The target is an orphan protein.

Target sequence: MTQINLNELTHLQAINKKLVAGYHICEQDNLMWQELDQNIDAYSALFSALGNELKHDSRGFYYFSSDESTPNMGKISRAIALTIYILIEHYANTGKDPMRALFDEVNDLELMQTLVQINKHLFDQLEIFSGSDLRKDVYLRMVRLGLAREVEAGFMLQAPIHRYIDALMEVNEETYLTEDEE

Starting minibinder sequence: GRAERRRAARARLRGRDGDKASEGFAYLLVRDVMPDASDEEVEAIAQEILTRPNGFRRFYNSEPYRRFEARLL

This is the structural model for those sequences.
């Protein structure tokens, strides 16, 4: 029987608090990341006993799976997903590779204003009318979830954004593959 | 076949290699935009996106994509 050594879980309270709040613990979270990575079996067992499934994505992040479904987390997820979709389209239309630009480009207030202006019809439905609204309602929320980090000039997207890209690509694929698979 | 190609493209998108992720994304995007295209046609268009200057820009401004975009919301 494997026992959990609490002496090794010195960041347990902080890690649990973050994950329960929906935060994605990334490699950039340093000490919390290292402790999870080094004690993954203990943390998985502990959280499972408390009713939470710890997920480790090989792209460098941990999170709690709340429902096993895609990141369709209600109205909040919809706004984030739309923003990611619009960012992908924006980078493509400026001649960039979207899969690289998503993680390499700083998202400043000028970009946010541009995205809202160009996509006014879509953002109106979310009651987002300015770059400042986009920053407050989406980007700051992404920071609280570990999907982005604040930098001096704006925001950088982080690896957990891949959950949204996966969902955007898998929804159409699941419907089609269900009919094509053996 | 189509299922195998989609599975391979998803694996590339989910990997840690940025170039492979772009390959996976391009294939899945073209398949979504042009669901009736042949496997050979989708592959050719995806490769064109990846290799031509401004390939993604050209595709996002193409007739098939504009029709696809009108259907999204």
């Amino acid at each position: 029987m494997t026992q959990i050594n609490l002496n090794e879980l010195t960041h347990l309270q902080a890690i649990n608090k973050k994950l329960v709040a929906g935060y994605h613990i990334c490699e950039q979270d340093n000490l919390m990341w290292q402790e999870l990575d080094q004690n993954i079996d203990a943390y998985s067992a502990l959280f499972s006993a408390l009713g939470n499934e710890l997920k480790h994505d090989s792209r460098g992040f941990y999170y709690f799976s709340s429902d096993e479904s895609t990141p369709n987390m209600g109205k909040i997820s919809r706004a984030i997903a739309l923003t990611i979709y619009i960012l992908i389209e924006h980078y493509a239309n400026t001649g960039k590779d979207p899969m690289r630009a998503l993680f390499d480009e700083v998202n400043d207030l000028e970009l946010m204003q541009t995205l809202v202006q160009i996509n006014k019809h879509l953002f109106d439905q979310l009651e987002i009318f300015s770059g400042s609204d986009l920053r407050k309602d989406v980007y700051l929320r992404m920071v609280r979830l570990g999907l982005a980090r604040e930098v001096e000039a704006g925001f950088m997207l982080q690896a957990p954004i891949h959950r949204y890209i996966d969902a955007l690509m898998e929804v159409n694929e699941e419907t089609y593959l269900t009919e094509d698979e053996e | 076949g189509r299922a195998e190609r989609r599975r391979a493209a998803r694996a590339r998108l989910r990997g840690r290699d940025g170039d492979k992720a772009s390959e996976g994304f391009a294939y899945l995007l073209v398949r979504d935009v042009m669901p009736d295209a042949s496997d050979e046609e989708v592959e050719a268009i995806a490769q064109e996106i990846l290799t031509r200057p401004n390939g993604f820009r050209r595709f996002y401004n193409s007739e098939p994509y504009r029709r696809f975009e009108a259907r999204l919301l």

Every structure and every effect on binding described here is a computational prediction, not a measurement.

With the starting design as the reference, what is the binder edit L28H likely to do to binding? Likely diminish it greatly. L28, in helix 2, rests against the target's M169, and with histidine there the binder can no longer be placed reliably. A polar ring is probably a poor substitute for leucine beside a greasy methionine.

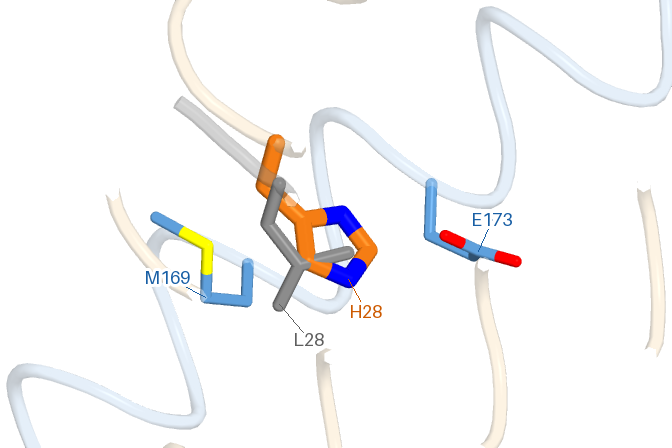
L28H near target M169 and E173, with the old side chain in gray, the new one in orange and target residues in blue. In every panel, a dashed line is a polar contact in that particular model; some don't hold up in repeat predictions, and the text doesn't count them.

Gain, loss or no change from L28S with P35F? A large predicted loss. Serine removes most of the side chain that meets target M169, while phenylalanine replaces a loop proline that only grazes target Y176. No dependable complex emerges, and either edit could be responsible.

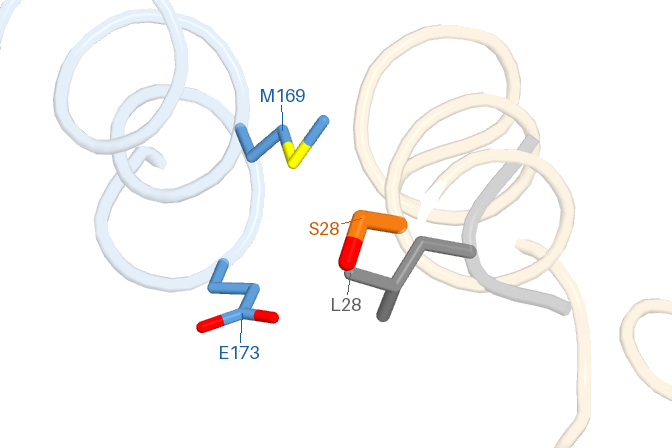
L28S with target M169 and E173.

Is D19E with L28A expected to enhance or reduce affinity? Expected to reduce it sharply. Binder D19, in helix 2, forms a salt bridge with target R100, and glutamate keeps the charge on a longer arm. The binder's placement is again uncertain. This trial cannot separate the edits, but every replacement of L28 has fared badly, suggesting a need for both bulk and hydrophobicity.

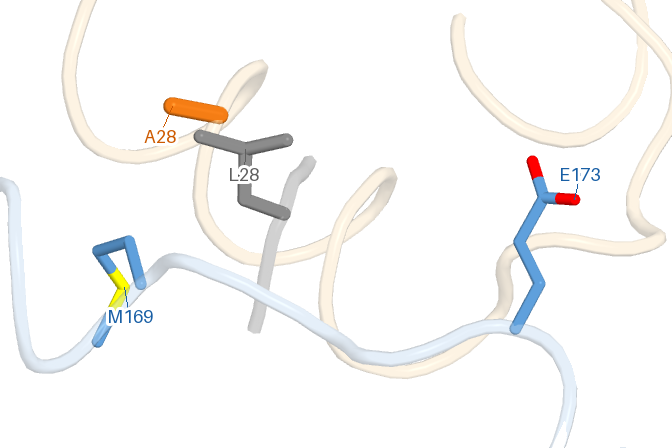
L28A with target M169 and E173.

Does binding rise after R16T? No, it is predicted to fall steeply. From the loop after helix 1, binder R16 forms a salt bridge with target E27, hydrogen-bonds to the S58 backbone and lies along S58 and R59. The variant gives no trustworthy structure, but short, neutral threonine presumably lacks the reach and charge for this job.

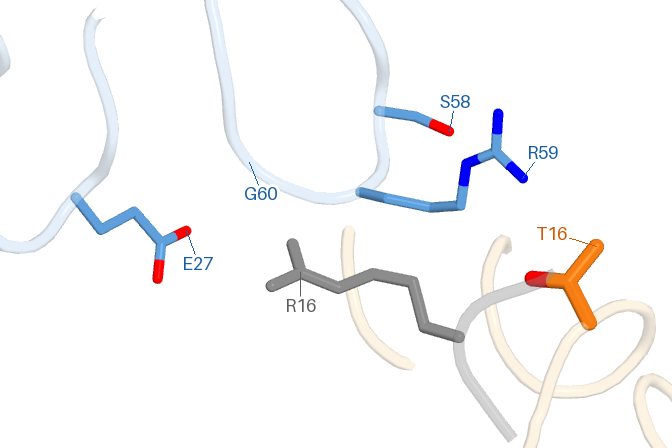
R16T laid onto the reference pose, with target E27, S58, R59 and G60.

What is R2N likely to do to binding? Likely nothing. Near the start of helix 1, the binder gives up contact with target Y176 and gains a hydrogen bond from its own backbone to target D180. The arginine seems dispensable, and the starting design remains the reference.

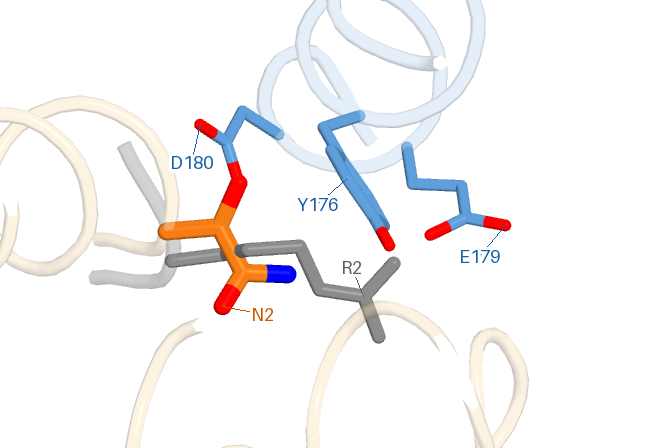
R2N with target Y176, E179 and D180.

Do R6Y and G15Y bring a gain, a loss or no change? A large computed loss. In the reference, R6 of helix 1 leans on target Y176, and loop residue G15 skims target R59. The variant has no reliable docked arrangement to inspect. Either ring might crowd the interface, or the loop might need glycine's flexibility.

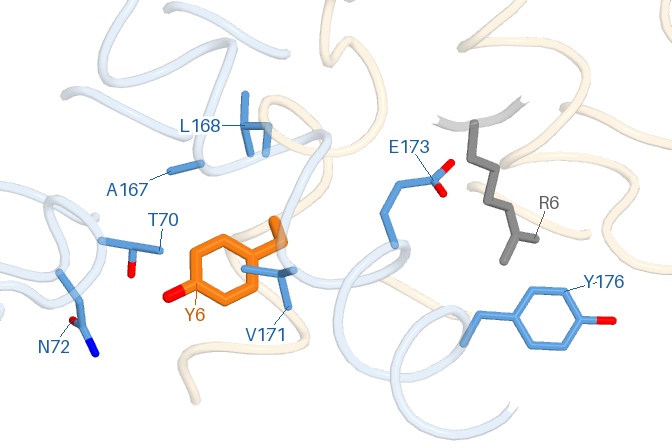
R6Y laid onto the reference pose, with target residues including V171, E173 and Y176.

Should we expect L13W with R16S to enhance or reduce affinity? Expect a severe reduction. Binder L13, in helix 1, nestles against target I165 and M169, where tryptophan may be too large. The new contacts cannot be established, but serine, like threonine earlier, removes the charge that pairs with target E27, which alone might explain the result.

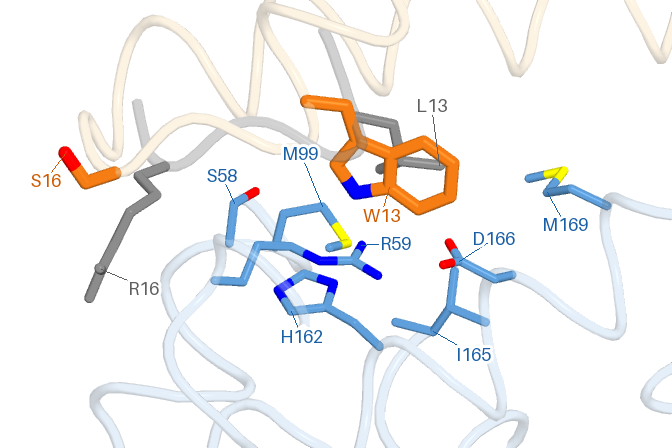
L13W and R16S with target residues including S58, R59, I165 and M169.

Does binding rise after R6I with D32R? Yes, it is predicted to rise greatly. Isoleucine keeps the contact with target Y176. In helix 2, D32 had hydrogen-bonded to target N172, whereas arginine bonds to the target's L168 backbone and lies against M169 and V171. Nearby, binder R7 gains a salt bridge with target E173, and binder R10 and R31 engage target V171. A long, positive side chain plausibly suits this acidic stretch better than aspartate, though neither edit can be credited alone. Both enter the reference.

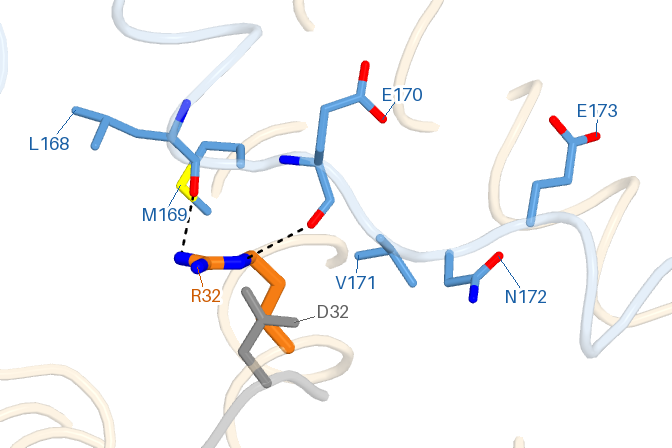
D32R with the target stretch from L168 to E173.

What is N61Q likely to do to binding? Likely enhance it. In helix 4, asparagine hydrogen-bonds to target N93, while the longer glutamine hardly meets it. Elsewhere, binder I6 gains contact with target E173, but the contacts do not readily explain the improvement. Q61 is carried forward.

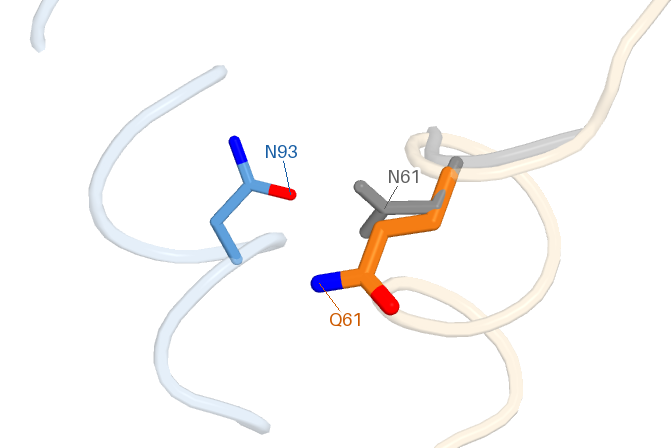
N61Q with target N93.

Gain, loss or no change from R2W with E4R? A large predicted loss. Both sit in helix 1, where R2 contacts target Y176 and E4 has no lasting target partner. The variant cannot be positioned with confidence. Since asparagine was tolerated at position 2, tryptophan's bulk or extra positive charge in an arginine-rich helix is a likelier cause than the removal of R2.

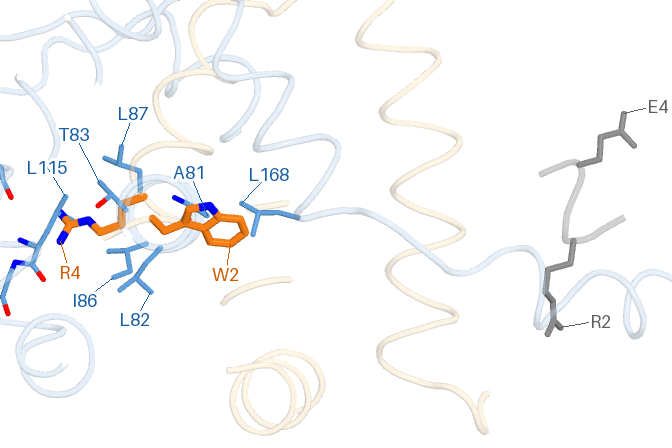
R2W and E4R laid onto the reference pose, with target residues including L82, I86, L115 and L168.

Are G18P and R32K together expected to enhance or reduce affinity? Expected to enhance it. Lysine keeps arginine's contacts and adds a hydrogen bond to the target's E170 backbone. Proline, like glycine, only brushes target R100, but it may steady the start of helix 2. Either could contribute, and both join the reference.

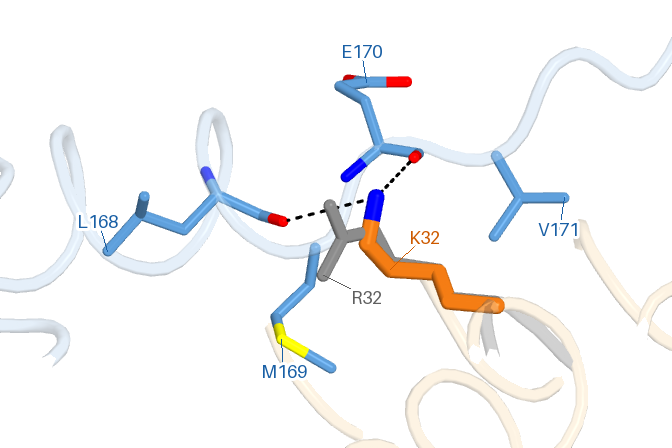
R32K with target L168, M169, E170 and V171.

Does binding rise with A21Q and E69R? Yes, modelled binding rises. In helix 5, binder E69 put a negative charge beside target E89. Arginine turns that mismatch into a salt bridge and also hydrogen-bonds to target N119. Q21, in helix 2, has only glancing contacts, while the backbone of binder L13 and R14 gains hydrogen bonds to target R59 and S58. The charge reversal is the natural explanation, although it is not tested alone. Both edits are kept.

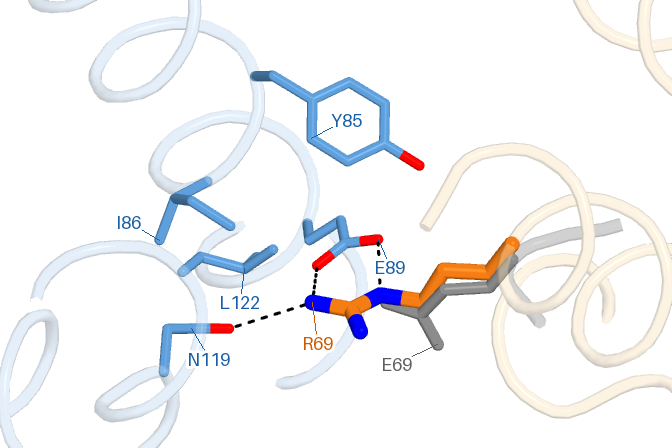
E69R with target Y85, I86, E89, N119 and L122.

What is K32M likely to do to binding? Likely nothing. Methionine gives up the hydrogen bond to the target's E170 backbone but fits against M169 and V171. Nonpolar contact may compensate, so a positive charge appears optional here. The reference keeps lysine.

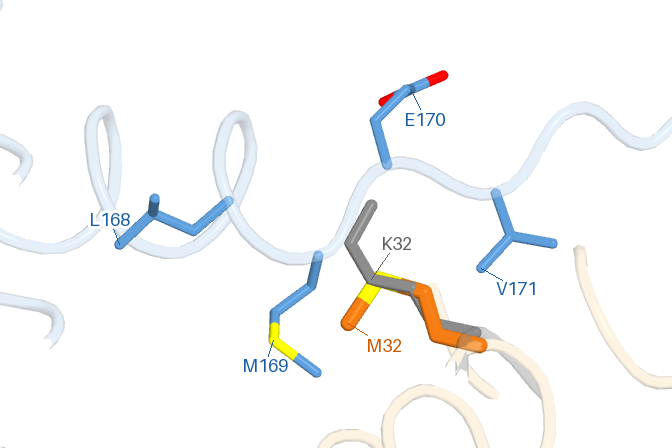
K32M with target L168, M169, E170 and V171.

Is R31H a gain, a loss or no change? No predicted change. This helix 2 position switches from target V171 to Y176, and binder L13 regains contact with target M169. The exchange appears about even, and R31 stays.

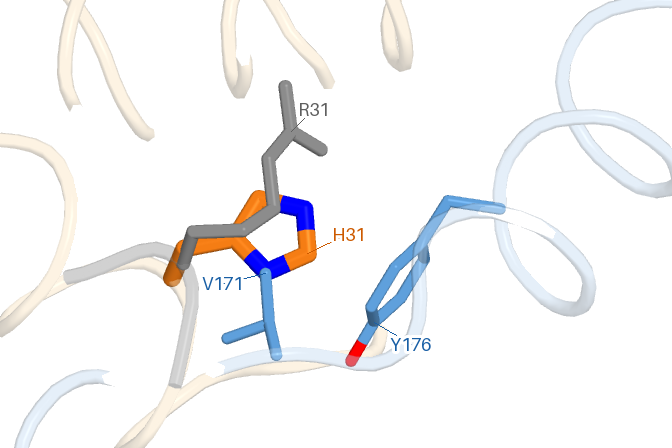
R31H with target V171 and Y176.

Is R14K with G15S expected to enhance or reduce affinity? Expected to do neither. At the end of helix 1, lysine preserves the salt bridge with target D166, although the backbone hydrogen bond to target S58 goes. Serine, like glycine, makes little contact with target R59. Keeping position 14 positive and its neighbor small may be enough. Neither edit is adopted.

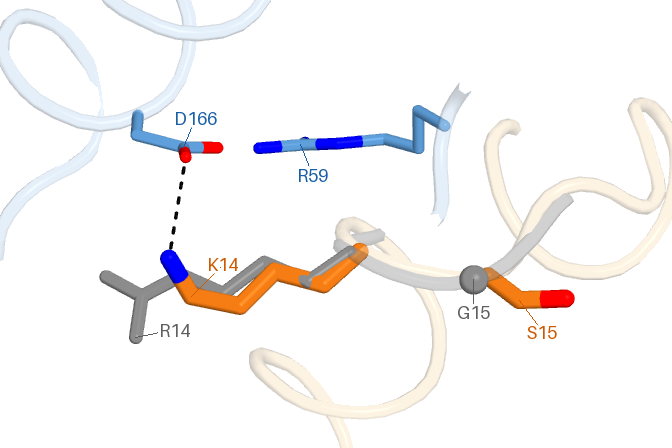
R14K and G15S with target R59 and D166.

Does binding rise after D19N with Y65W? No, it is computed to stay flat. Asparagine replaces the salt bridge to target R100 with a hydrogen bond. In helix 5, binder Y65 hydrogen-bonds to target Y85 and E89, and tryptophan retains the bond to E89. Both sites seem to accept another polar partner, and the reference is unchanged.

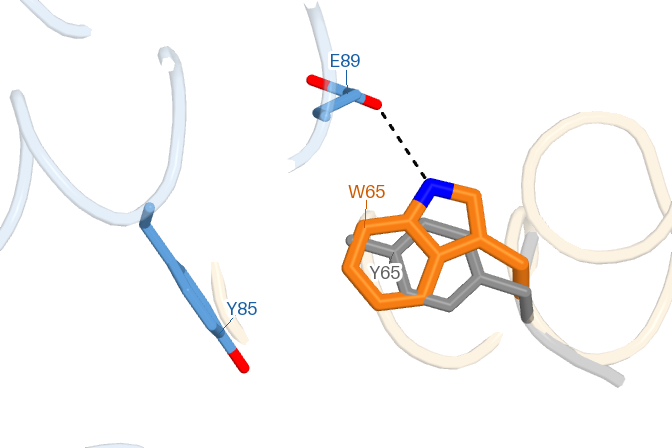
Y65W with target Y85 and E89.

What are R2V and F56N likely to do to binding? Likely nothing overall. Binder F56, in helix 4, covers target A92, D97 and P98, whereas asparagine reaches only A92. Meanwhile, valine settles against target Y176, and the binder's nearby backbone hydrogen-bonds to target D180. A gain at one site could mask a loss at the other. Neither edit is kept.

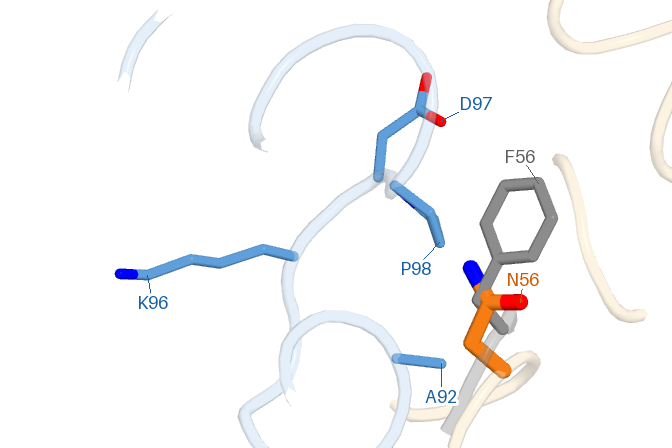
F56N with target A92, K96, D97 and P98.

Gain, loss or no change from F56W with L73A? No change is predicted. Tryptophan covers the same target residues as phenylalanine, while alanine at the binder's C-terminus largely lets go of target L122. The edits may each be harmless or may cancel, and the reference stands.

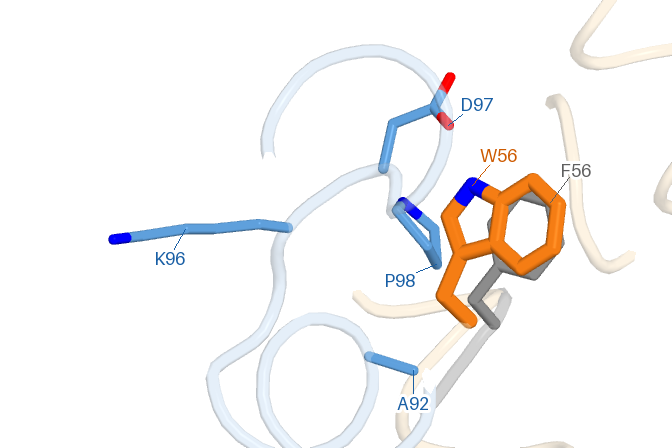
F56W with target A92, K96, D97 and P98.

The best design overall carries R6I, G18P, A21Q, D32K, N61Q and E69R. It is predicted to bind far better than the start, with a confidently modelled interface.

Final sequence: GRAERIRAARARLRGRDPDKQSEGFAYLLVRKVMPDASDEEVEAIAQEILTRPNGFRRFYQSEPYRRFRARLL

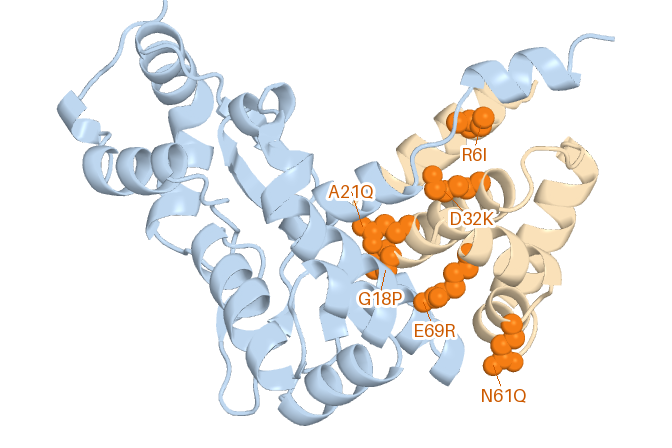
The whole final complex, with the target in pale blue, the binder in pale orange and side chains that differ from the start as orange spheres.

So what does this target want from a binder? The predictions favor a hydrophobic center, with binder L13, F25 and L28 against the target surface formed by M99, I165 and M169. Around it they favor complementary charges: binder R16 for target E27, arginine or lysine at 14 for target D166, and arginine at 69 for target E89. Binder position 32 suits a long side chain, such as lysine or methionine, that can lie against target V171. Glutamine is favored at 61 for unclear reasons, while I6, P18 and Q21 are supported only alongside other edits. Binder positions 31, 56 and 65 appear more forgiving.

The predictions argue against small or polar residues at binder position 28, short neutral ones at 16, and probably acidic ones at 32 and 69. Large aromatics at 2, 6, 13 and 15 also warrant caution, though each was tried only with another edit.